# Fitting a minibinder to the archaeal protein DsrE

Water competes for every polar group at an interface, while a greasy surface rewards only side chains that match its shape. The site on DsrE, a sulfur reduction protein from a Candidatus Bathyarchaeota archaeon, posed both problems, mixing isoleucines and valines with charged residues. All the structures and binding outcomes that follow came from computation, not experiment.

Target sequence: MVKILIVISKPPSSRVVDGFYITLGIVGEVEVNIILIDDGVYCAIRGQKGLNMPSVEDCIYSLYPEARVYAYKSSLVSRGVEPIEIVEIVKTIDEDEALKLIRSSEVIINI

Starting binder, 78 residues: MVEISPAFKEALLSAIRSGNAKQAQLAFELGSIFADHGLSPEEQDELVEQFLKQKENNEIDLEVDGRKFTIEYNPKQQ

Here is the predicted structure of the unmutated complex.
Amino acid sequence: MVKILIVISKPPSSRVVDGFYITLGIVGEVEVNIILIDDGVYCAIRGQKGLNMPSVEDCIYSLYPEARVYAYKSSLVSRGVEPIEIVEIVKTIDEDEALKLIRSSEVIINI
Amino acid sequence: MVEISPAFKEALLSAIRSGNAKQAQLAFELGSIFADHGLSPEEQDELVEQFLKQKENNEIDLEVDGRKFTIEYNPKQQ
């Protein structure tokens, strides 16, 4: 099964939500991991309200556990986001773990 | 919420399985158009056919029912 990594580097938006919906359609056919980096880590914050309906939080729960969502720790720390603020099922990962995800992925898609 | 057509799913999976990151990225952009505009499976199939004829390009021009769309591969996302 092909392993893909979806990299989200932008904050919550309709485009991010669209990406989650497209991903839901293929999780049974390919192995999917999602990593939040830079401003994308804002997608992991619980309780956010934006222009998006449904919320990115709802999308993360809809994919669990078939597509796992990871938040890059360095991006969270640099933005002052504390662990208590993060959606419960999002795993915080360090640089070594992020590199393993990147290296193990056959295709990388940026959103 | 959009219901993705079987033809779109196959086009996206084909790009992924070939390891073609550009085509996979462009297919994601195509899927966003379907979601943003609530396109029917029939409208999606028509656009997928046009996409497949242009999949080697960096810019793909699409049209259905008088509505025009353009998707571009953005080099910054390499």
């Amino acid at each position: 099964m092909v392993k893909i990594l979806i990299v989200i580097s932008k904050p919550p938006s309709s485009r991010v939500v669209d990406g989650f919906y497209i991903t839901l359609g293929i999780v049974g056919e390919v192995e999917v991991n999602i990593i939040l980096i830079d401003d994308g880590v804002y997608c992991a914050i619980r309780g956010q309200k934006g222009l998006n309906m449904p919320s990115v939080e709802d999308c993360i729960y809809s994919l669990y556990p078939e597509a796992r969502v990871y938040a890059y720790k360095s991006s969270l720390v640099s933005r002052g986001v504390e662990p208590i603020e993060i959606v419960e099922i999002v795993k915080t990962i360090d640089e070594d773990e992020a590199l393993k995800l990147i290296r193990s992925s056959e295709v990388i898609i940026n959103i | 919420m959009v219901e993705i057509s079987p033809a779109f799913k196959e086009a996206l999976l084909s790009a992924i399985r070939s390891g073609n990151a550009k085509q996979a990225q462009l297919a994601f952009e195509l899927g966003s158009i379907f979601a943003d505009h609530g396109l029917s499976p029939e409208e999606q199939d028509e656009l997928v056919e046009q996409f497949l004829k242009q999949k080697e390009n960096n810019e793909i021009d699409l049209e259905v029912d008088g509505r025009k769309f353009t998707i571009e591969y953005n080099p910054k996302q390499q």

The binder's first helix lay against target Ile22, Ile26 and Glu29. Its second reached from target Ile109 and Ile111 to Arg15 and Asp18. Each mutant was built on, and compared with, the best design so far, called the template.

## Lys9Met/Ala21Pro/Gly31Met

This mutant was predicted to bind far worse. It could not be placed reliably on the target, so its contacts were unknown. Methionine could not replace Lys9's salt bridge to target Glu29, and proline may have disturbed the second helix.

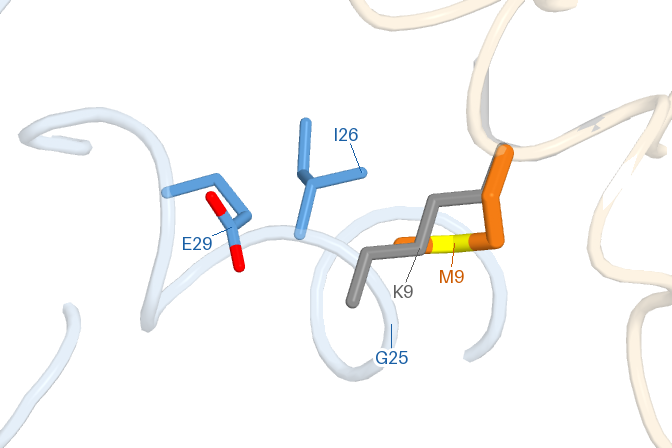
Lys9Met overlaid on the template's pose near target Gly25, Ile26 and Glu29, with the old side chain gray, the new orange and target residues blue. Here and below, any dashes link polar atoms that lie close in one sampled model; only those that persist from model to model count as bonds in the text.

## Arg17Tyr/Gly31Val/Gln77Ser

Predicted binding was greatly reduced. Tyr17 reached target Val30 but gave up arginine's salt bridge to target Glu29, and Ser77 let go of target Asn110. Val31 pressed against target Asp18 and Ile22, which glycine had left almost untouched, possibly crowding the second helix.

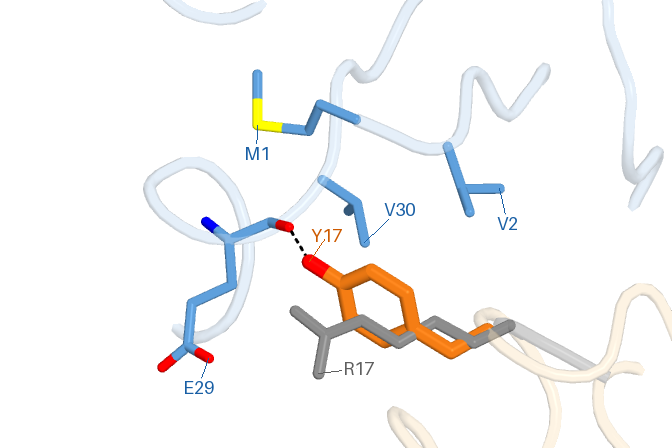
Arg17Tyr beside target Val2, Glu29 and Val30.

## Glu29Asp/Gln77Asn

Shortening these side chains was predicted to stabilize the complex, and the mutant became the template. Asp29, in the second helix, kept the salt bridge to target Arg15. In the tail, Asn77 traded packing against target Asn110 for a backbone hydrogen bond. Either change could have been responsible.

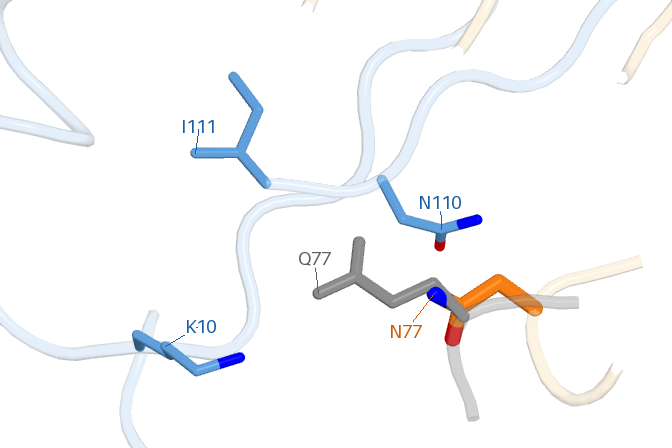
Gln77Asn near target Asn110 and Ile111.

## Leu12Val/Asp36Glu

The mutant scored far below the template. Val12 still met target Ile26, and Glu36 still faced the like charge of target Asp18. Binder Arg17 lost its hold on target Val2 and the Glu29 backbone, perhaps because the first helix shifted.

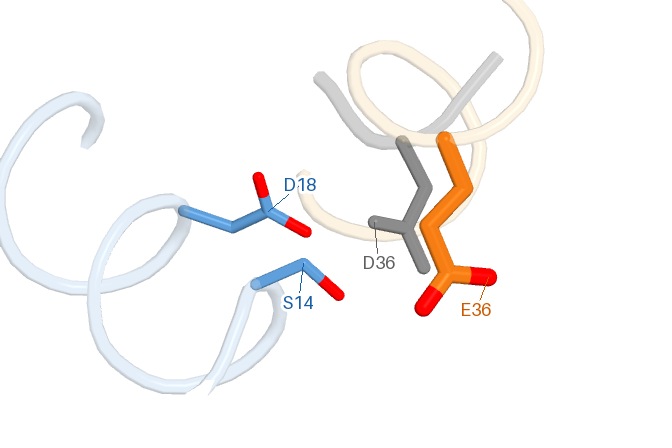
Asp36Glu near target Ser14 and Asp18.

## Leu12Met

Methionine here was predicted to bind worse. It added target Ile22 to leucine's contact with Ile26, but binder Phe8 lost Ile22 and binder Arg17 lost its backbone hydrogen bond. The longer chain apparently displaced a neighbor.

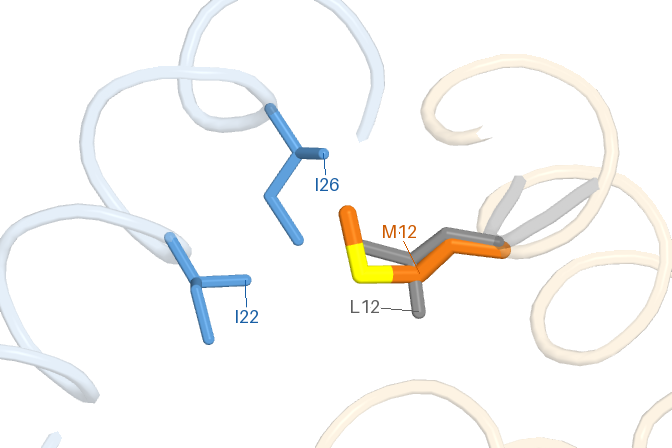
Leu12Met against target Ile22 and Ile26.

## Phe28Ile/Asp36His

This pair was predicted to destabilize the complex severely. From the second helix, Phe28 had spanned target Ile6, Gly19, Ile22, Ile109 and Ile111; isoleucine reached only Ile109 and Ile111. His36 removed the repulsion with target Asp18, but lost hydrophobic packing probably mattered more.

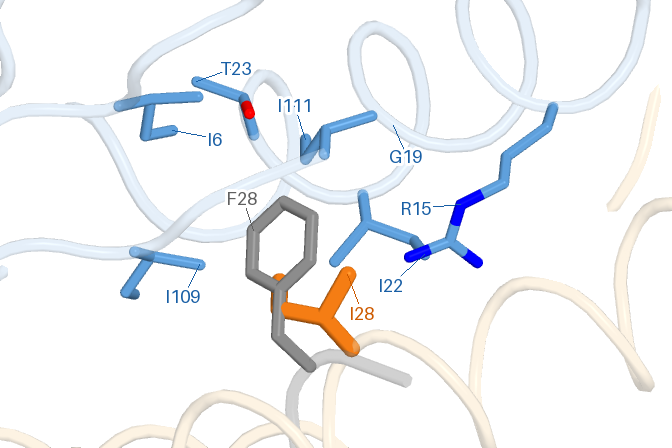
Phe28Ile among target Ile6, Gly19, Ile22, Ile109 and Ile111.

## Arg17Tyr/Ala35Val

Predicted binding was essentially unchanged, so the template stayed. Tyr17 again exchanged the salt bridge for packing on target Val30, while Val35 extended beyond target Asp18 to Tyr21. Tyrosine thus seemed tolerable, casting suspicion on its earlier companions, although valine might have offset a loss.

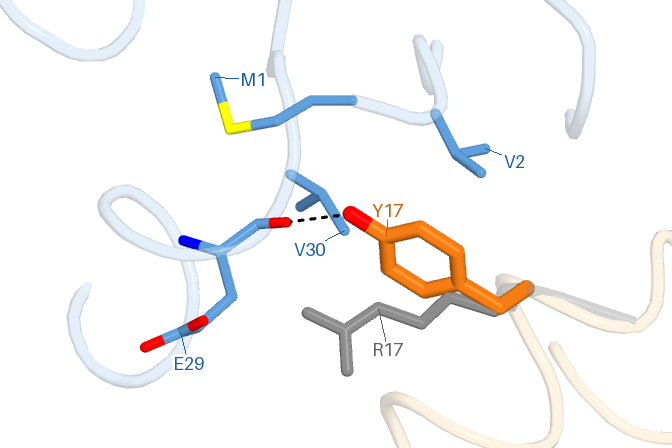
Arg17Tyr next to target Val2, Glu29 and Val30.

## Met1Val/Leu13Lys/Ser32Tyr

The mutant was predicted to bind much more weakly. Val1 kept contact with target Tyr21, and Lys13 gained a salt bridge to target Glu29. Tyr32 spread from target Arg15 across Asp18, Gly19 and Ile22, but binder Asp29 lost its salt bridge. The ring may have been too bulky, or lysine unsuited to lying against target Ile26.

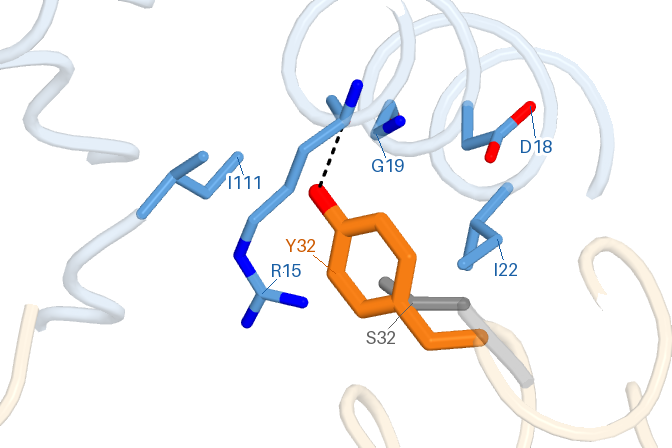
Ser32Tyr beside target Arg15, Asp18, Gly19 and Ile22.

## Phe28Met/Ala35Gly

These mutations scored about level with the template and were not kept. Met28 lost target Ile6 and Gly19 but retained Ile22, Ile109 and Ile111, while Gly35 only grazed target Asp18. A long, flexible hydrophobic chain could apparently stand in for the ring.

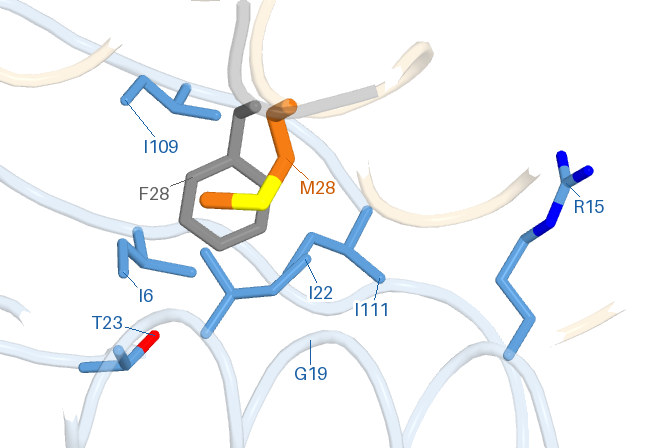
Phe28Met among target Ile22, Ile109 and Ile111.

## Leu13Met/Gly31Arg

Predicted binding fell sharply. Met13 added target Val30 to leucine's contacts, and Arg31 lay against target Ile22. Binder Arg17 and Ala35 both lost contacts, suggesting that a bulky, charged replacement for glycine had unsettled the fit.

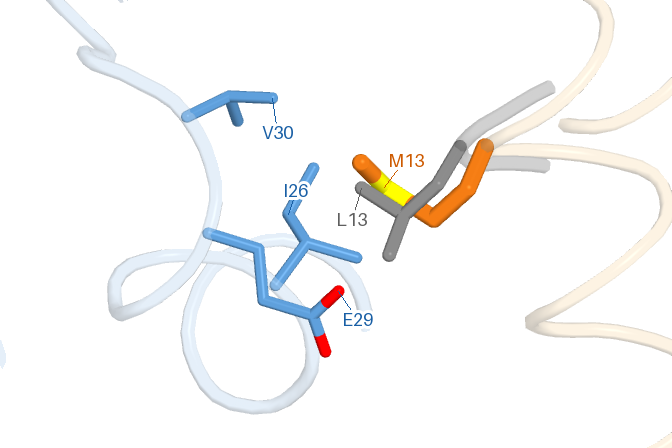
Leu13Met near target Ile26, Glu29 and Val30.

## Gly31Asp

This single mutation was predicted to bind worse. Glycine had hardly brushed target Ile22, whereas aspartate put a carboxylate against it and close to the negative target Asp18. Repulsion probably contributed, but the neutral replacements had also appeared in poorer mutants, suggesting limited room.

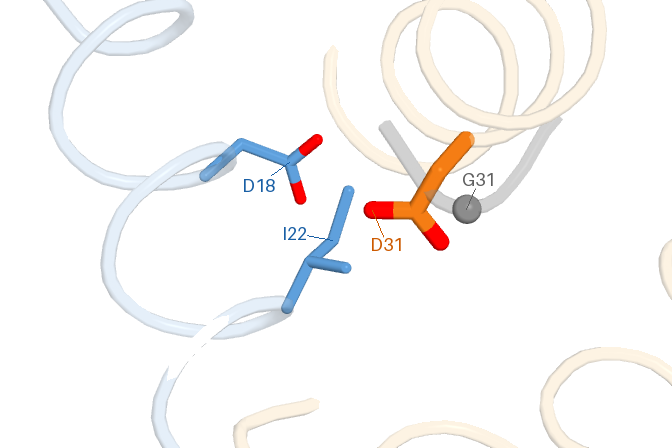
Gly31Asp beside target Asp18 and Ile22.

## Met1His/Phe28Ala

The predicted complex was strongly destabilized. His1 kept target Tyr21 and added Pro54, but Ala28 scarcely reached even target Ile109. Emptying the pocket that phenylalanine had filled was the likelier cause.

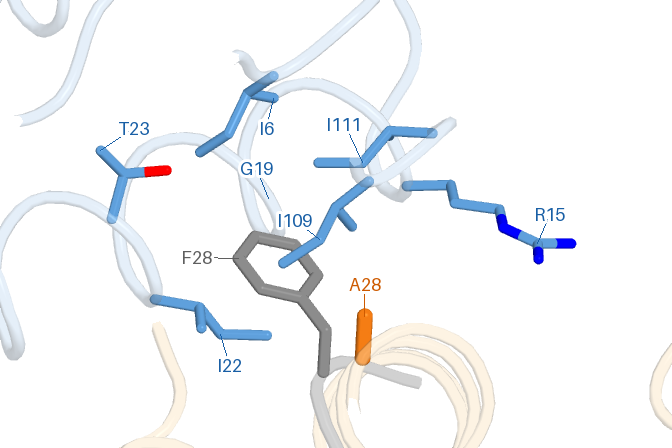
Phe28Ala facing target Ile6, Ile22, Ile109 and Ile111.

## Glu59Ile

Predicted binding stayed about the same, and the mutation was dropped. Neither side chain, on the binder's first strand, made lasting contact with the target.

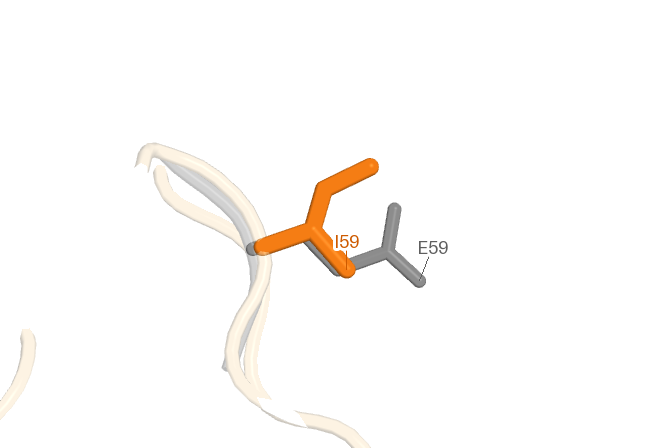
Glu59Ile, with no target residue close enough to draw.

## Thr70Arg

This mutant scored alongside the template, which was retained. The added charge sat on the binder's second strand, where neither threonine nor arginine engaged the target.

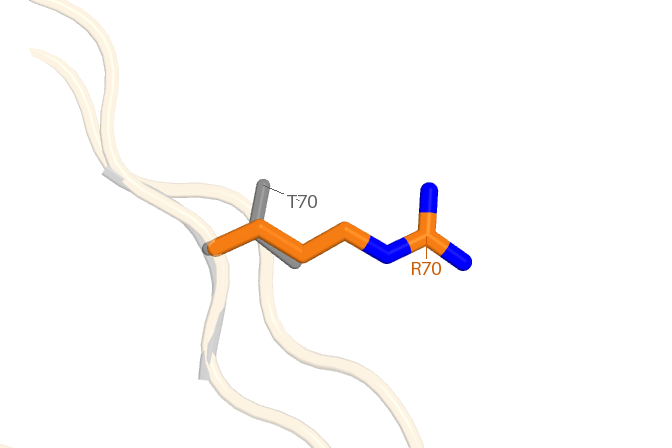
Thr70Arg, with no target residue near enough to show.

## Phe28Asn/Asn77Asp

The pair was predicted to bind far more weakly. Asp77 preserved the backbone hydrogen bond to target Asn110. Asn28 hydrogen bonded to target Arg15 but kept only Ile109 of the ring's hydrophobic partners, probably a poor exchange in so greasy a pocket.

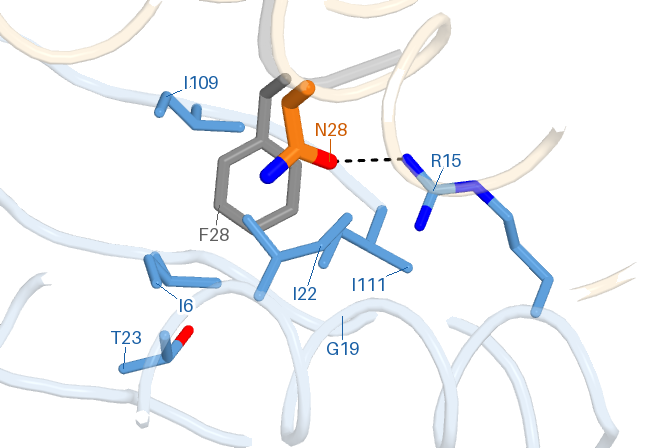
Phe28Asn near target Arg15, Ile109 and Ile111.

## Phe8Glu/Leu12Met

Predicted binding was reduced. Glu8 abandoned phenylalanine's contact with target Ile22, and Met12 moved from target Ile26 to Ile22. Since Leu12Met alone had also scored below the template, the cost of losing the ring remained unclear.

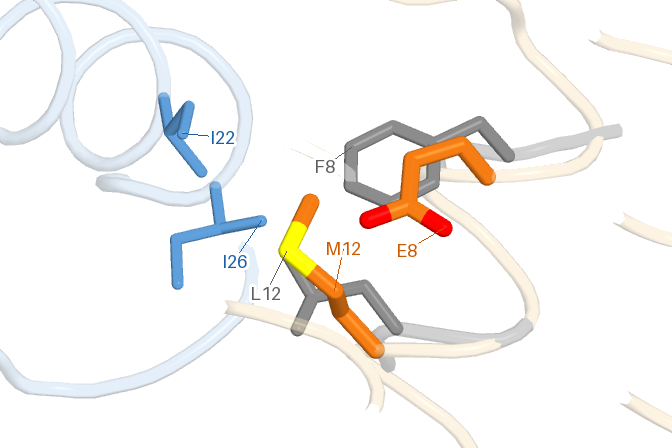
Leu12Met and Phe8Glu near target Ile22 and Ile26.

## Ile4Leu

This mutant was predicted to bind more tightly and became the template. In the binder's opening loop, isoleucine had rested on target Gly25; leucine instead met target Tyr21 and Ile22. Binder Val2 gained a backbone hydrogen bond to Tyr21, though binder Lys9 lost some contacts. Moving the branch outward presumably suited this hydrophobic surface.

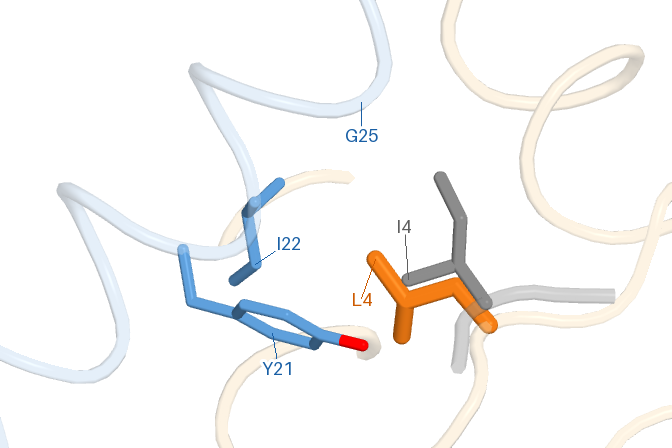
Ile4Leu beside target Tyr21, Ile22 and Gly25.

## Ala24Val/Gln25Arg/Ala35Leu

Predicted binding improved, and these second-helix mutations were all carried forward. Val24 settled onto target Val107 and Ile109, which alanine had only skimmed, and Leu35 extended from target Asp18 to Tyr21 and Ile22. Arg25 kept glutamine's hydrogen bond to the target Asn110 backbone but approached the like charge of target Arg15. Fuller packing plausibly outweighed that repulsion, though no mutation was tested alone.

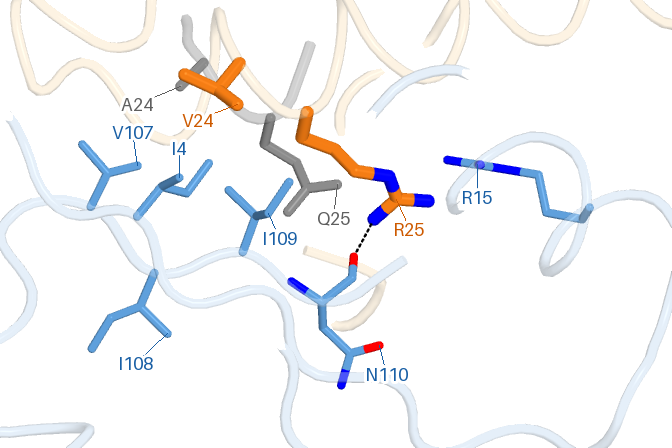
Gln25Arg and Ala24Val near target Arg15, Val107, Ile109 and Asn110.

## Leu12Ile

Predicted binding was little changed, and leucine stayed. Isoleucine only brushed target Ile22 and Ile26, where leucine had rested firmly on Ile26. The contacts did not explain why this cost so little.

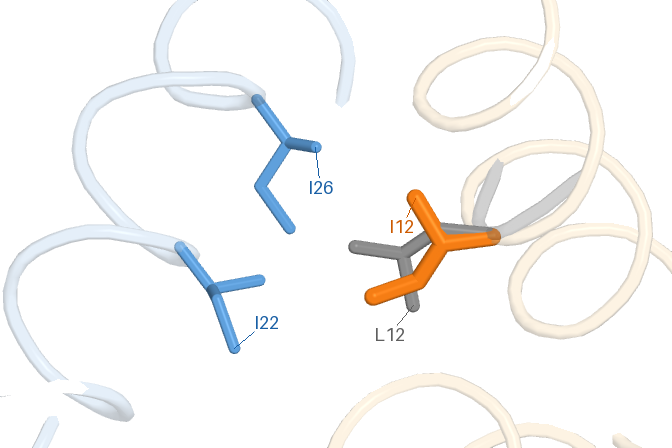
Leu12Ile near target Ile22 and Ile26.

## What the predictions favored

The best design combined Ile4Leu/Ala24Val/Gln25Arg/Glu29Asp/Ala35Leu/Gln77Asn. It had a confidently modelled interface and was predicted to bind far better than the starting binder.

Final sequence: MVELSPAFKEALLSAIRSGNAKQVRLAFDLGSIFLDHGLSPEEQDELVEQFLKQKENNEIDLEVDGRKFTIEYNPKNQ

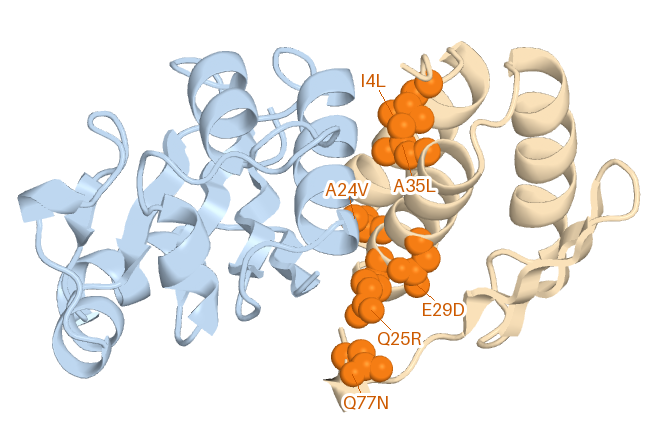
The final complex, with the target pale blue, the binder pale orange and side chains that differed from the start as orange spheres.

The predictions favored a large hydrophobic side chain at binder position 28, phenylalanine or possibly methionine, reaching target Ile22, Ile109 and Ile111. Around it they favored leucine at binder position 4 and, as part of a combination, valine at 24 and leucine at 35. Along the first helix, leucine or isoleucine suited position 12, while binder Leu13 and Ile16 covered target Ile26, Val2 and Val30.

Polar anchors completed the modelled interface: binder Asp29 and Ser32 held target Arg15, and binder Arg25 bonded to the target Asn110 backbone. Binder Arg17 paired with target Glu29, though that charge seemed replaceable.

The predictions argued against short or polar side chains at binder position 28, methionine at 12, and replacing Gly31, especially with an acid near target Asp18. Throughout, they appeared to favor hydrophobic side chains that filled the available space without displacing their neighbors.